Designing an antibody Fv against acylphosphatase

The target is acylphosphatase from Vagococcus acidifermentans: MPDFPETELIAKRLIFSGNVQGVGFRQQFSLIAKKVGVTGWVRNLPDGRVESLVQGTEEKIAFLISYMQQQKRLFIRDVAEEQRDVSSELSHFSILY

The starting Fv, with heavy (HC) and light (LC) chains each numbered sequentially: VH: QVQLVQSGAEVKKPGSSVKVSCKASGGSLLVQKISWVRQAPGQGLEWMGWILLFDDKTNYAQKFQGRVIITADESSNTAYMELNSLKSEDTAVYYCAKTTKIVTRLGGTRYYDIINIWGQGTMVTVSS VL: DIVLTQTPLSLPVSLGDQASISCRSSQSLLDSNGDTNLHWYLQKPGQSPKLLIYKVSNRFSGVPDRFSGSGSGTDFTLKISRVEAEDLGVYFCSQTDEGGRVTFGAGTKLELK

This is the structural model for those sequences.
């Protein structure tokens, strides 16, 4: 058990715009999400954007977004966030095709 | 919100080492960039370095390269700063501090890493 | 490392005065993303530093609007429109470079005449 109190779980829908498809975005996003303990999914949208539903503490979600924004190979022009309800069914992280 | 609590004051002799601890609560140290900053009495702030446990990355100020070792332990949620070969000019208050991700939402969410959360400080006195 | 030079080092004031503190960097602080990572902190006696202004001109949450920041490139200014007793202390500018390395100015002590 961690020796610090857990922060409250939240869920967010994320939309990434920019040069984000065909550059390994989903694979890297999934890797980082799993390592920090964020659950949910990520997928490409037909319009060239990337959509994700993420669930975790606000701190971990912010870290994941910030880490992706620092990847120079991925040109992220914009990240839109929308609050969502937490779901007990989001127990792992998946790439959706 | 993450809080940082540091170990108590220390009195050291020249040539010795000190290891100051910084326990985080309210969040996991894994995703925290923890900096160490010192302040000699009546003087300004001096950044020493940081650690990001997520990728085991450290970065040290040039002045302290070779004398400072910054580590962290996920299981205890604690960061450490060790300063070797102490001299009298190393007498200072030593702070741990973390970045806070600042969010702006004009035209989309952007996160900025800025040092904002500080521990209470640890006085280290080096005297012969 | 980037050097930040603050002037003045001591700024005596009366309550209600306007105060202005300068921070000059040894090189441009504009990064490759178009951001300028210059920040201002206040350290009151016996306390840890507290963030006031981030990225030149943005007030941190809970910071009164009498504080304002401005500048670009290498020249930056913190202004306090009407000094109050709670504003006394030492002000530091700080920068973070693209490698994550941090430096601080030497500080400006805001004190009563």
């Amino acid at each position: 058990m961690p020796d610090f109190p857990e922060t409250e779980l939240i869920a967010k829908r994320l939309i990434f715009s920019g040069n984000v498809q065909g550059v390994g975005f989903r694979q890297q996003f999934s890797l980082i999400a799993k390592k920090v303990g964020v659950t949910g999914w990520v997928r490409n949208l037909p319009d060239g954007r990337v959509e994700s539903l993420v669930q975790g503490t606000e701190e971990k979600i912010a870290f994941l977004i910030s880490y992706m924004q620092q990847q120079k190979r991925l040109f992220i022009r914009d990240v839109a966030e929308e609050q969502r309800d937490v779901s007990s069914e989001l127990s792992h992280f998946s790439i959706l095709y | 919100q993450v809080q940082l609590v540091q170990s108590g004051a220390e009195v050291k002799k020249p040539g010795s080492s000190v290891k100051v601890s910084c326990k985080a609560s309210g969040g996991s140290l894994l995703v925290q960039k923890i900096s160490w900053v010192r302040q000699a009495p009546g003087q300004g702030l001096e950044w020493m370095g940081w650690i990001l446990l997520f990728d085991d990355k450290t970065n040290y100020a040039q002045k302290f390269q070779g004398r400072v070792i910054i580590t962290a332990d996920e299981s205890s949620n604690t960061a450490y700063m060790e300063l070797n070969s102490l001299k009298s000019e190393d007498t200072a208050v030593y702070y741990c501090a973390k970045t806070t991700k600042i969010v702006t939402r004009l035209g989309g969410t952007r996160y900025y890493d800025i040092i904002n959360i500080w521990g209470q400080g640890t006085m280290v006195t080096v005297s012969s | 490392d980037i050097v930040l030079t603050q002037t003045p080092l001591s700024l005596p004031v009366s309550l209600g005065d306007q105060a202005s503190i300068s921070c000059r960097s040894s090189q441009s602080l504009l990064d490759s993303n178009g951001d300028t990572n210059l920040h201002w902190y206040l350290q009151k006696p016996g306390q840890s530093p507290k963030l006031l202004i981030y990225k030149v001109s943005n007030r941190f949450s809970g910071v009164p609007d009498r504080f304002s920041g401005s500048g670009s490139g290498t020249d930056f200014t913190l202004k306090i429109s009407r000094v109050e007793a709670e504003d006394l202390g030492v002000y530091f500018c700080s920068q973070t470079d693209e490698g994550g390395r941090v430096t601080f100015g030497a500080g400006t002590k805001l004190e009563l005449k």

Every structure and binding outcome here comes from computation rather than experiment.

Trial 1. HC R105F replaces an arginine that forms a salt bridge with target E81 but sits near the like charge of target K12. Predicted affinity shows no real departure from the starting design, which remains the incumbent. The phenylalanine finds no steady contact, and the pose shifts. Losing an attraction and a repulsion together may roughly cancel out.

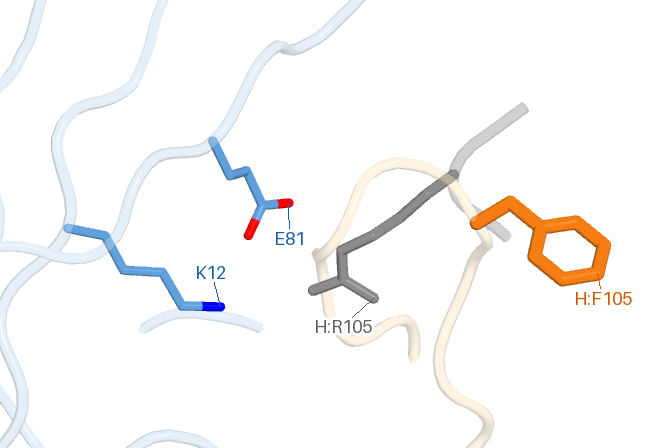
HC R105F near target K12 and E81, with the old side chain gray, the new one orange and target residues blue. These views use one predicted model apiece and draw its polar contacts as dashes; the text follows the consensus of the predictions, so the two can differ.

Trial 2. HC G27F + Y111W changes a glycine grazing target F4, P5 and E59, and a CDR-H3 tyrosine that rests on target A62 and I65 and hydrogen-bonds to E81. The computed consequence is that binding holds, so the incumbent stays. HC F27 only brushes target E59, while HC W111 meets target E59, A62 and F63 in a shifted pose. New packing may offset the lost contacts.

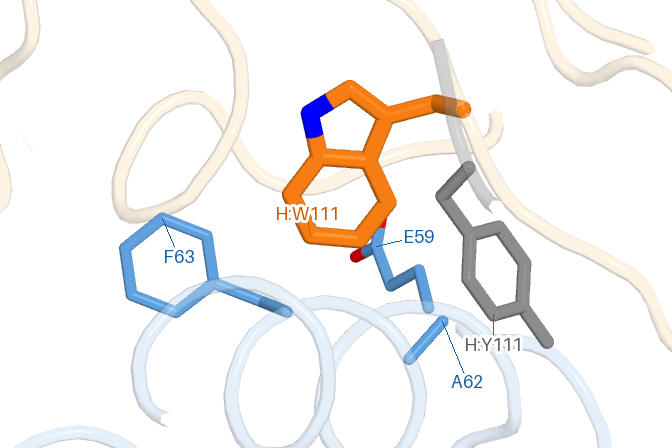
HC Y111W with target E59, A62 and F63, the old binder laid onto the new pose.

Trial 3. HC F54P + D55G alters CDR-H2, where the phenylalanine nestles among target I32, K35, V36, F63 and Y67, and the aspartate skims Y67. The pair is worth a look because it severely impairs predicted binding. No reliable pose emerges. Lost hydrophobic packing and an altered loop backbone are both plausible causes.

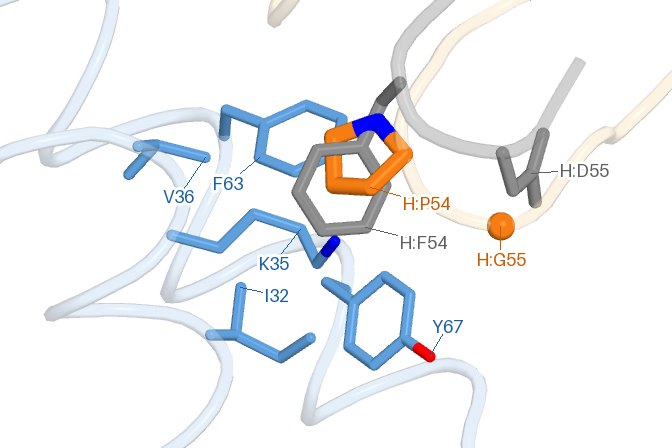
HC F54P + D55G with target I32, K35, V36, F63 and Y67.

Trial 4. HC L52I + Y111F reshapes a leucine lying against target F63 and removes the tyrosine hydroxyl near target E81. According to the model, this decreases binding. The pose shifts, HC I52 loses steady contact, and HC F111 settles on target S66. Either change could be responsible.

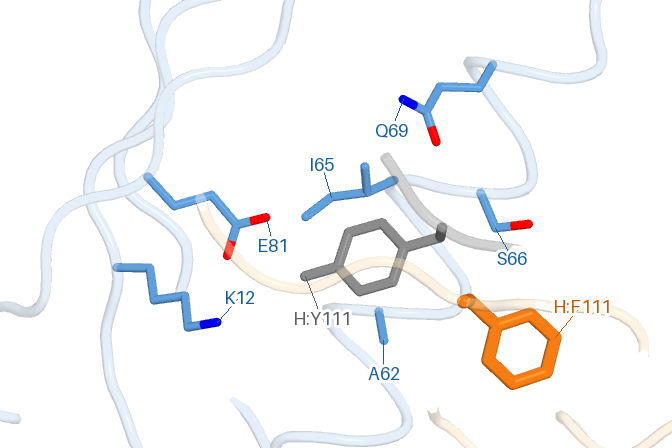
HC Y111F with target K12, A62, I65, S66, Q69 and E81.

Trial 5. HC L52W + G107K enlarges the leucine on target F63 and a glycine just reaching target D78. Predicted affinity declines from the incumbent. The tryptophan covers target F63 and Y67, the lysine only grazes R77 and D78, and HC T109 stops packing against target V79. The added bulk may fit poorly at either site.

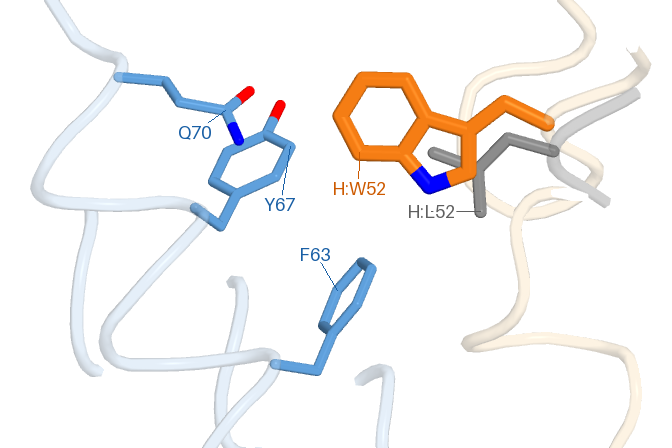
HC L52W with target F63, Y67 and Q70.

Trial 6. HC S28N + F54Y changes a serine touching target F4 and E59, and adds a hydroxyl to the ring beside target V36 and F63. As a consequence, modelled binding worsens. The asparagine keeps a backbone hydrogen bond to target E59 but loses F4, while the tyrosine retains all the ring's contacts. The cost may be that lost packing, or a polar group in a greasy patch.

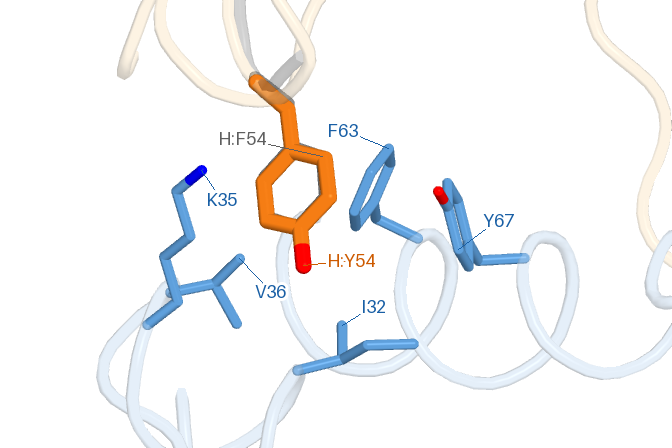
HC F54Y with target I32, K35, V36, F63 and Y67.

Trial 7. HC K101I + G108Y replaces a CDR-H3 lysine lying across target A62, F63 and S66, and a glycine skimming target D78 and V79. The pair merits attention because it improves predicted binding, and both changes carry forward. The isoleucine keeps the lysine's partners, the tyrosine leans on target R77 and D78, and HC D55 gains a hydrogen bond to target Y67. An uncharged side chain probably suits this largely nonpolar helix face, though the new strand contact could matter as much.

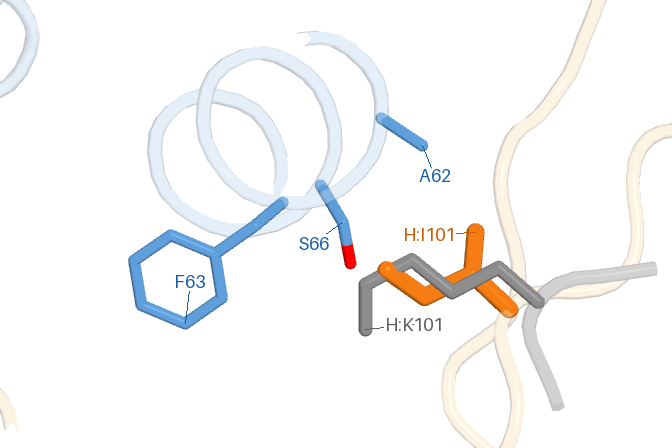
HC K101I with target A62, F63 and S66.

Trial 8. HC D55Y replaces the aspartate now hydrogen-bonded to target Y67. In the structural model, binding decreases. The tyrosine reaches target F63 and Y67, but the pose shifts and HC L52 and I101 both lose target F63. The new ring seems to compete for a surface that is already covered.

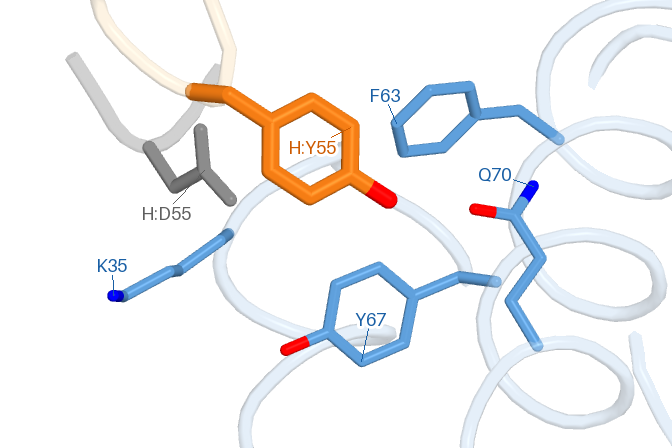
HC D55Y with target K35, F63, Y67 and Q70.

Trial 9. HC F54K + LC N33L changes the phenylalanine beside target V36 and F63, and an asparagine resting on target F75. Predicted affinity falls far below the incumbent's. The model cannot place the variant with confidence. A charge in the hydrophobic patch is the likely culprit, although the LC change may contribute.

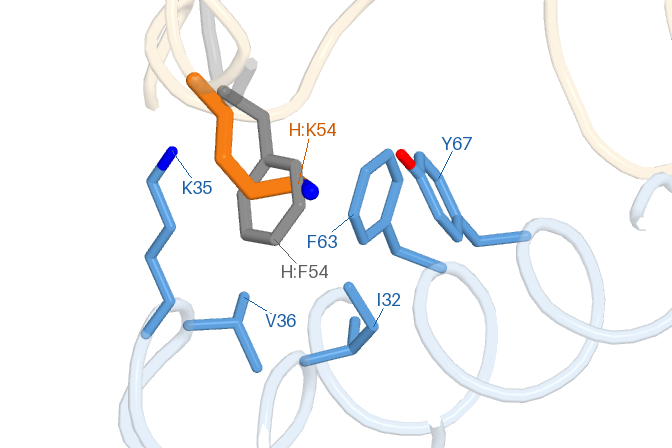
HC F54K with target I32, K35, V36, F63 and Y67, the variant laid onto the earlier design's pose.

Trial 10. HC Y111P removes a tyrosine that spans target A62, I65 and S66 and hydrogen-bonds to Q69 and E81. The computed result is that binding worsens. In a shifted pose, the proline retains only target S66. It probably lacks the reach for this site and may also distort the loop.

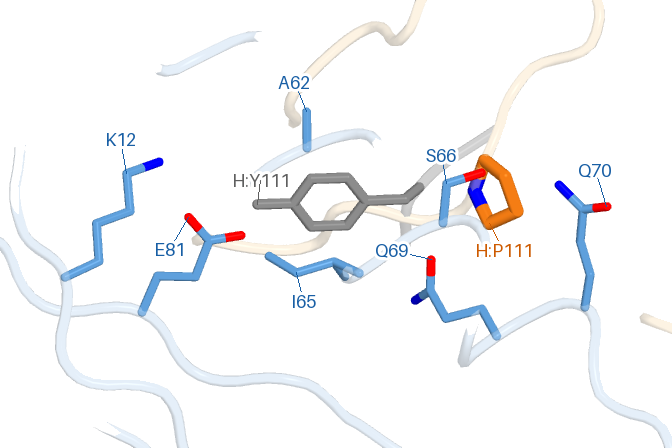
HC Y111P with target K12, A62, I65, S66, Q69, Q70 and E81.

Trial 11. HC T109I + LC L30V changes a threonine hydrogen-bonded to target D78 and V79, and a leucine with no steady target contact. This one is worth examining because it impairs predicted binding. The isoleucine trades those bonds for packing against target E81, while the valine stays out of contact. The target strand appears to prefer a polar partner, though the changes are not tested separately.

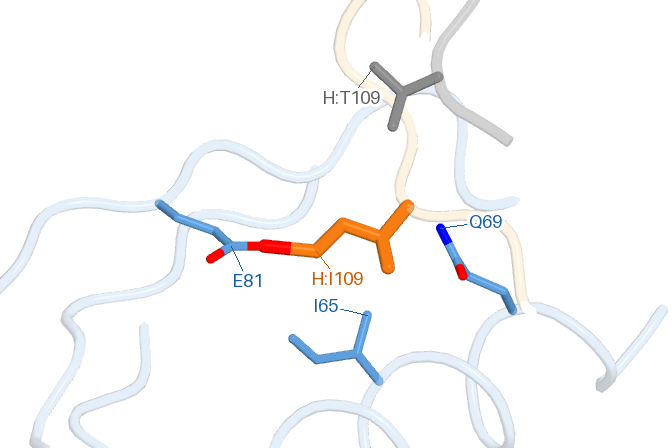
HC T109I with target I65, Q69 and E81, the old binder laid onto the new pose.

Trial 12. HC L52K + I101R puts positive charges at two positions that both press against target F63. According to the model, binding decreases sharply. The lysine loses steady contact, the arginine keeps only target A62, and the shifted pose breaks the salt bridge from HC R105 to target E81. Burying charge around target F63 is probably costly.

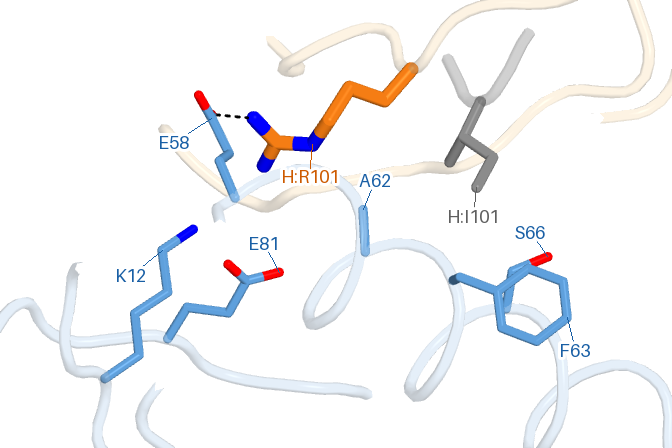
HC I101R with target K12, E58, A62, F63, S66 and E81.

Trial 13. HC L29I + LC N37S changes two residues without steady target contacts. Predicted affinity drops relative to the incumbent. Neither replacement engages the target, yet the pose shifts and HC I101 leaves target A62 and F63. Direct contacts do not explain this; an effect on loop shape is possible.

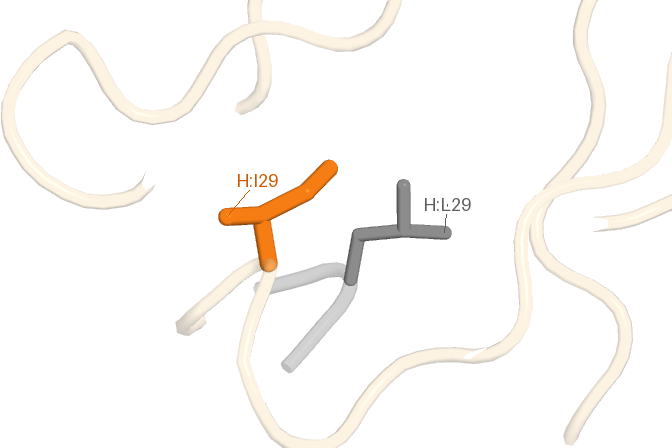
HC L29I, with no target residue close enough to draw.

Trial 14. HC F54I swaps the ring among target I32, K35, V36, F63 and Y67 for a smaller, branched side chain. The consequence is that computed binding improves, giving a new incumbent. The isoleucine keeps all those partners except I32, and HC T109 gains a backbone hydrogen bond to target Q69. The patch seems to need hydrophobic packing but not a ring, and a compact residue may let the loops settle better.

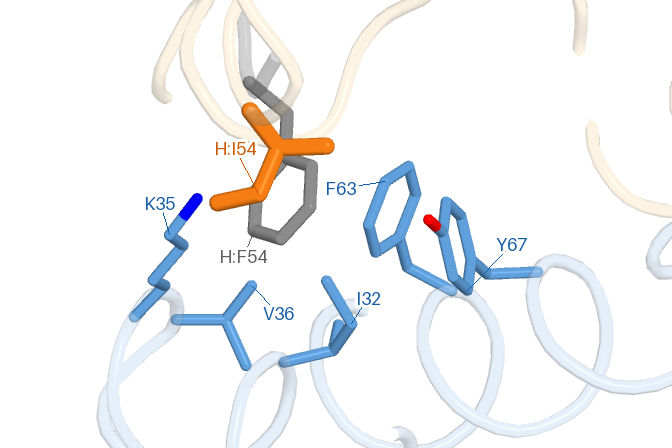
HC F54I with target I32, K35, V36, F63 and Y67.

Trial 15. HC V31L + LC E98D lengthens a valine against target V36, E59 and F63, and shortens a glutamate grazing target K72. The pair deserves a look because it improves predicted binding, and both changes are kept. The leucine adds target K60, the aspartate sits against K72, and HC Y111 gains a backbone hydrogen bond to target S66, although HC I54 loses its own to target K35. A closer fit at either site could explain the gain.

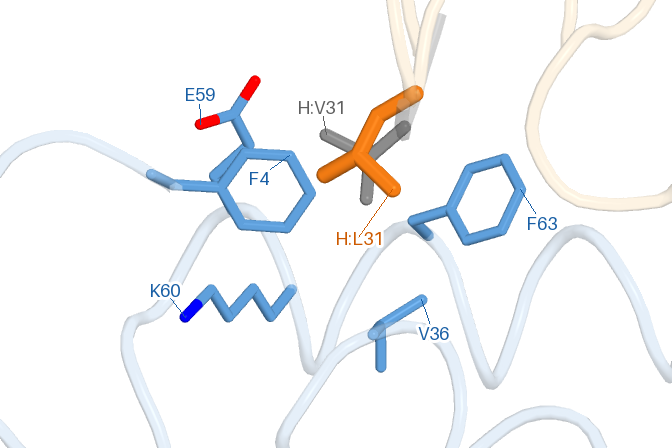
HC V31L with target F4, V36, E59, K60 and F63.

Trial 16. HC L52I + Y111F returns on the new incumbent, where the leucine touches target F63 and Y67 and the tyrosine still hydrogen-bonds to target E81. In the model, binding decreases again. The isoleucine only skims its partners, while the phenylalanine packs broadly but loses that bond. Either loss could matter, although trial 2 suggests the bond can be compensated for.

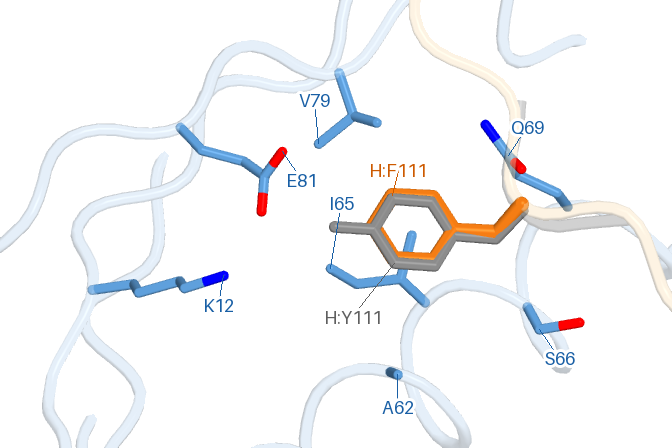
HC Y111F with target K12, A62, I65, S66, Q69, V79 and E81.

The best design comes from trial 15 and carries HC V31L + F54I + K101I + G108Y with LC E98D. It is predicted to bind far better than the start, with a confidently modelled interface.

Its sequence: VH: QVQLVQSGAEVKKPGSSVKVSCKASGGSLLLQKISWVRQAPGQGLEWMGWILLIDDKTNYAQKFQGRVIITADESSNTAYMELNSLKSEDTAVYYCAKTTIIVTRLGYTRYYDIINIWGQGTMVTVSS VL: DIVLTQTPLSLPVSLGDQASISCRSSQSLLDSNGDTNLHWYLQKPGQSPKLLIYKVSNRFSGVPDRFSGSGSGTDFTLKISRVEAEDLGVYFCSQTDDGGRVTFGAGTKLELK

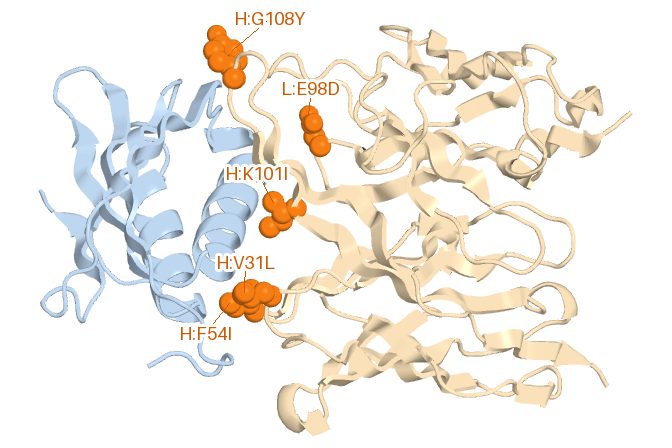
The final complex, with the target pale blue, the binder pale orange and side chains that differ from the start as orange spheres.

The predictions favor a binder that surrounds target F63 and the neighboring helix surfaces with aliphatic side chains: leucine at HC 31 and 52, and isoleucine at HC 54 and 101. Of the retained changes, only HC F54I is tested alone. Around that core, they favor tyrosine at HC 111 to span helix and strand, tyrosine at HC 108 against target R77 and D78, and small polar residues at HC 55 and 109. At the edge, LC D31 and D98 offer acidic partners to target K72. The predictions argue against charge in the hydrophobic core, proline at HC 54 or 111, and extra aromatic bulk at HC 52 or 55.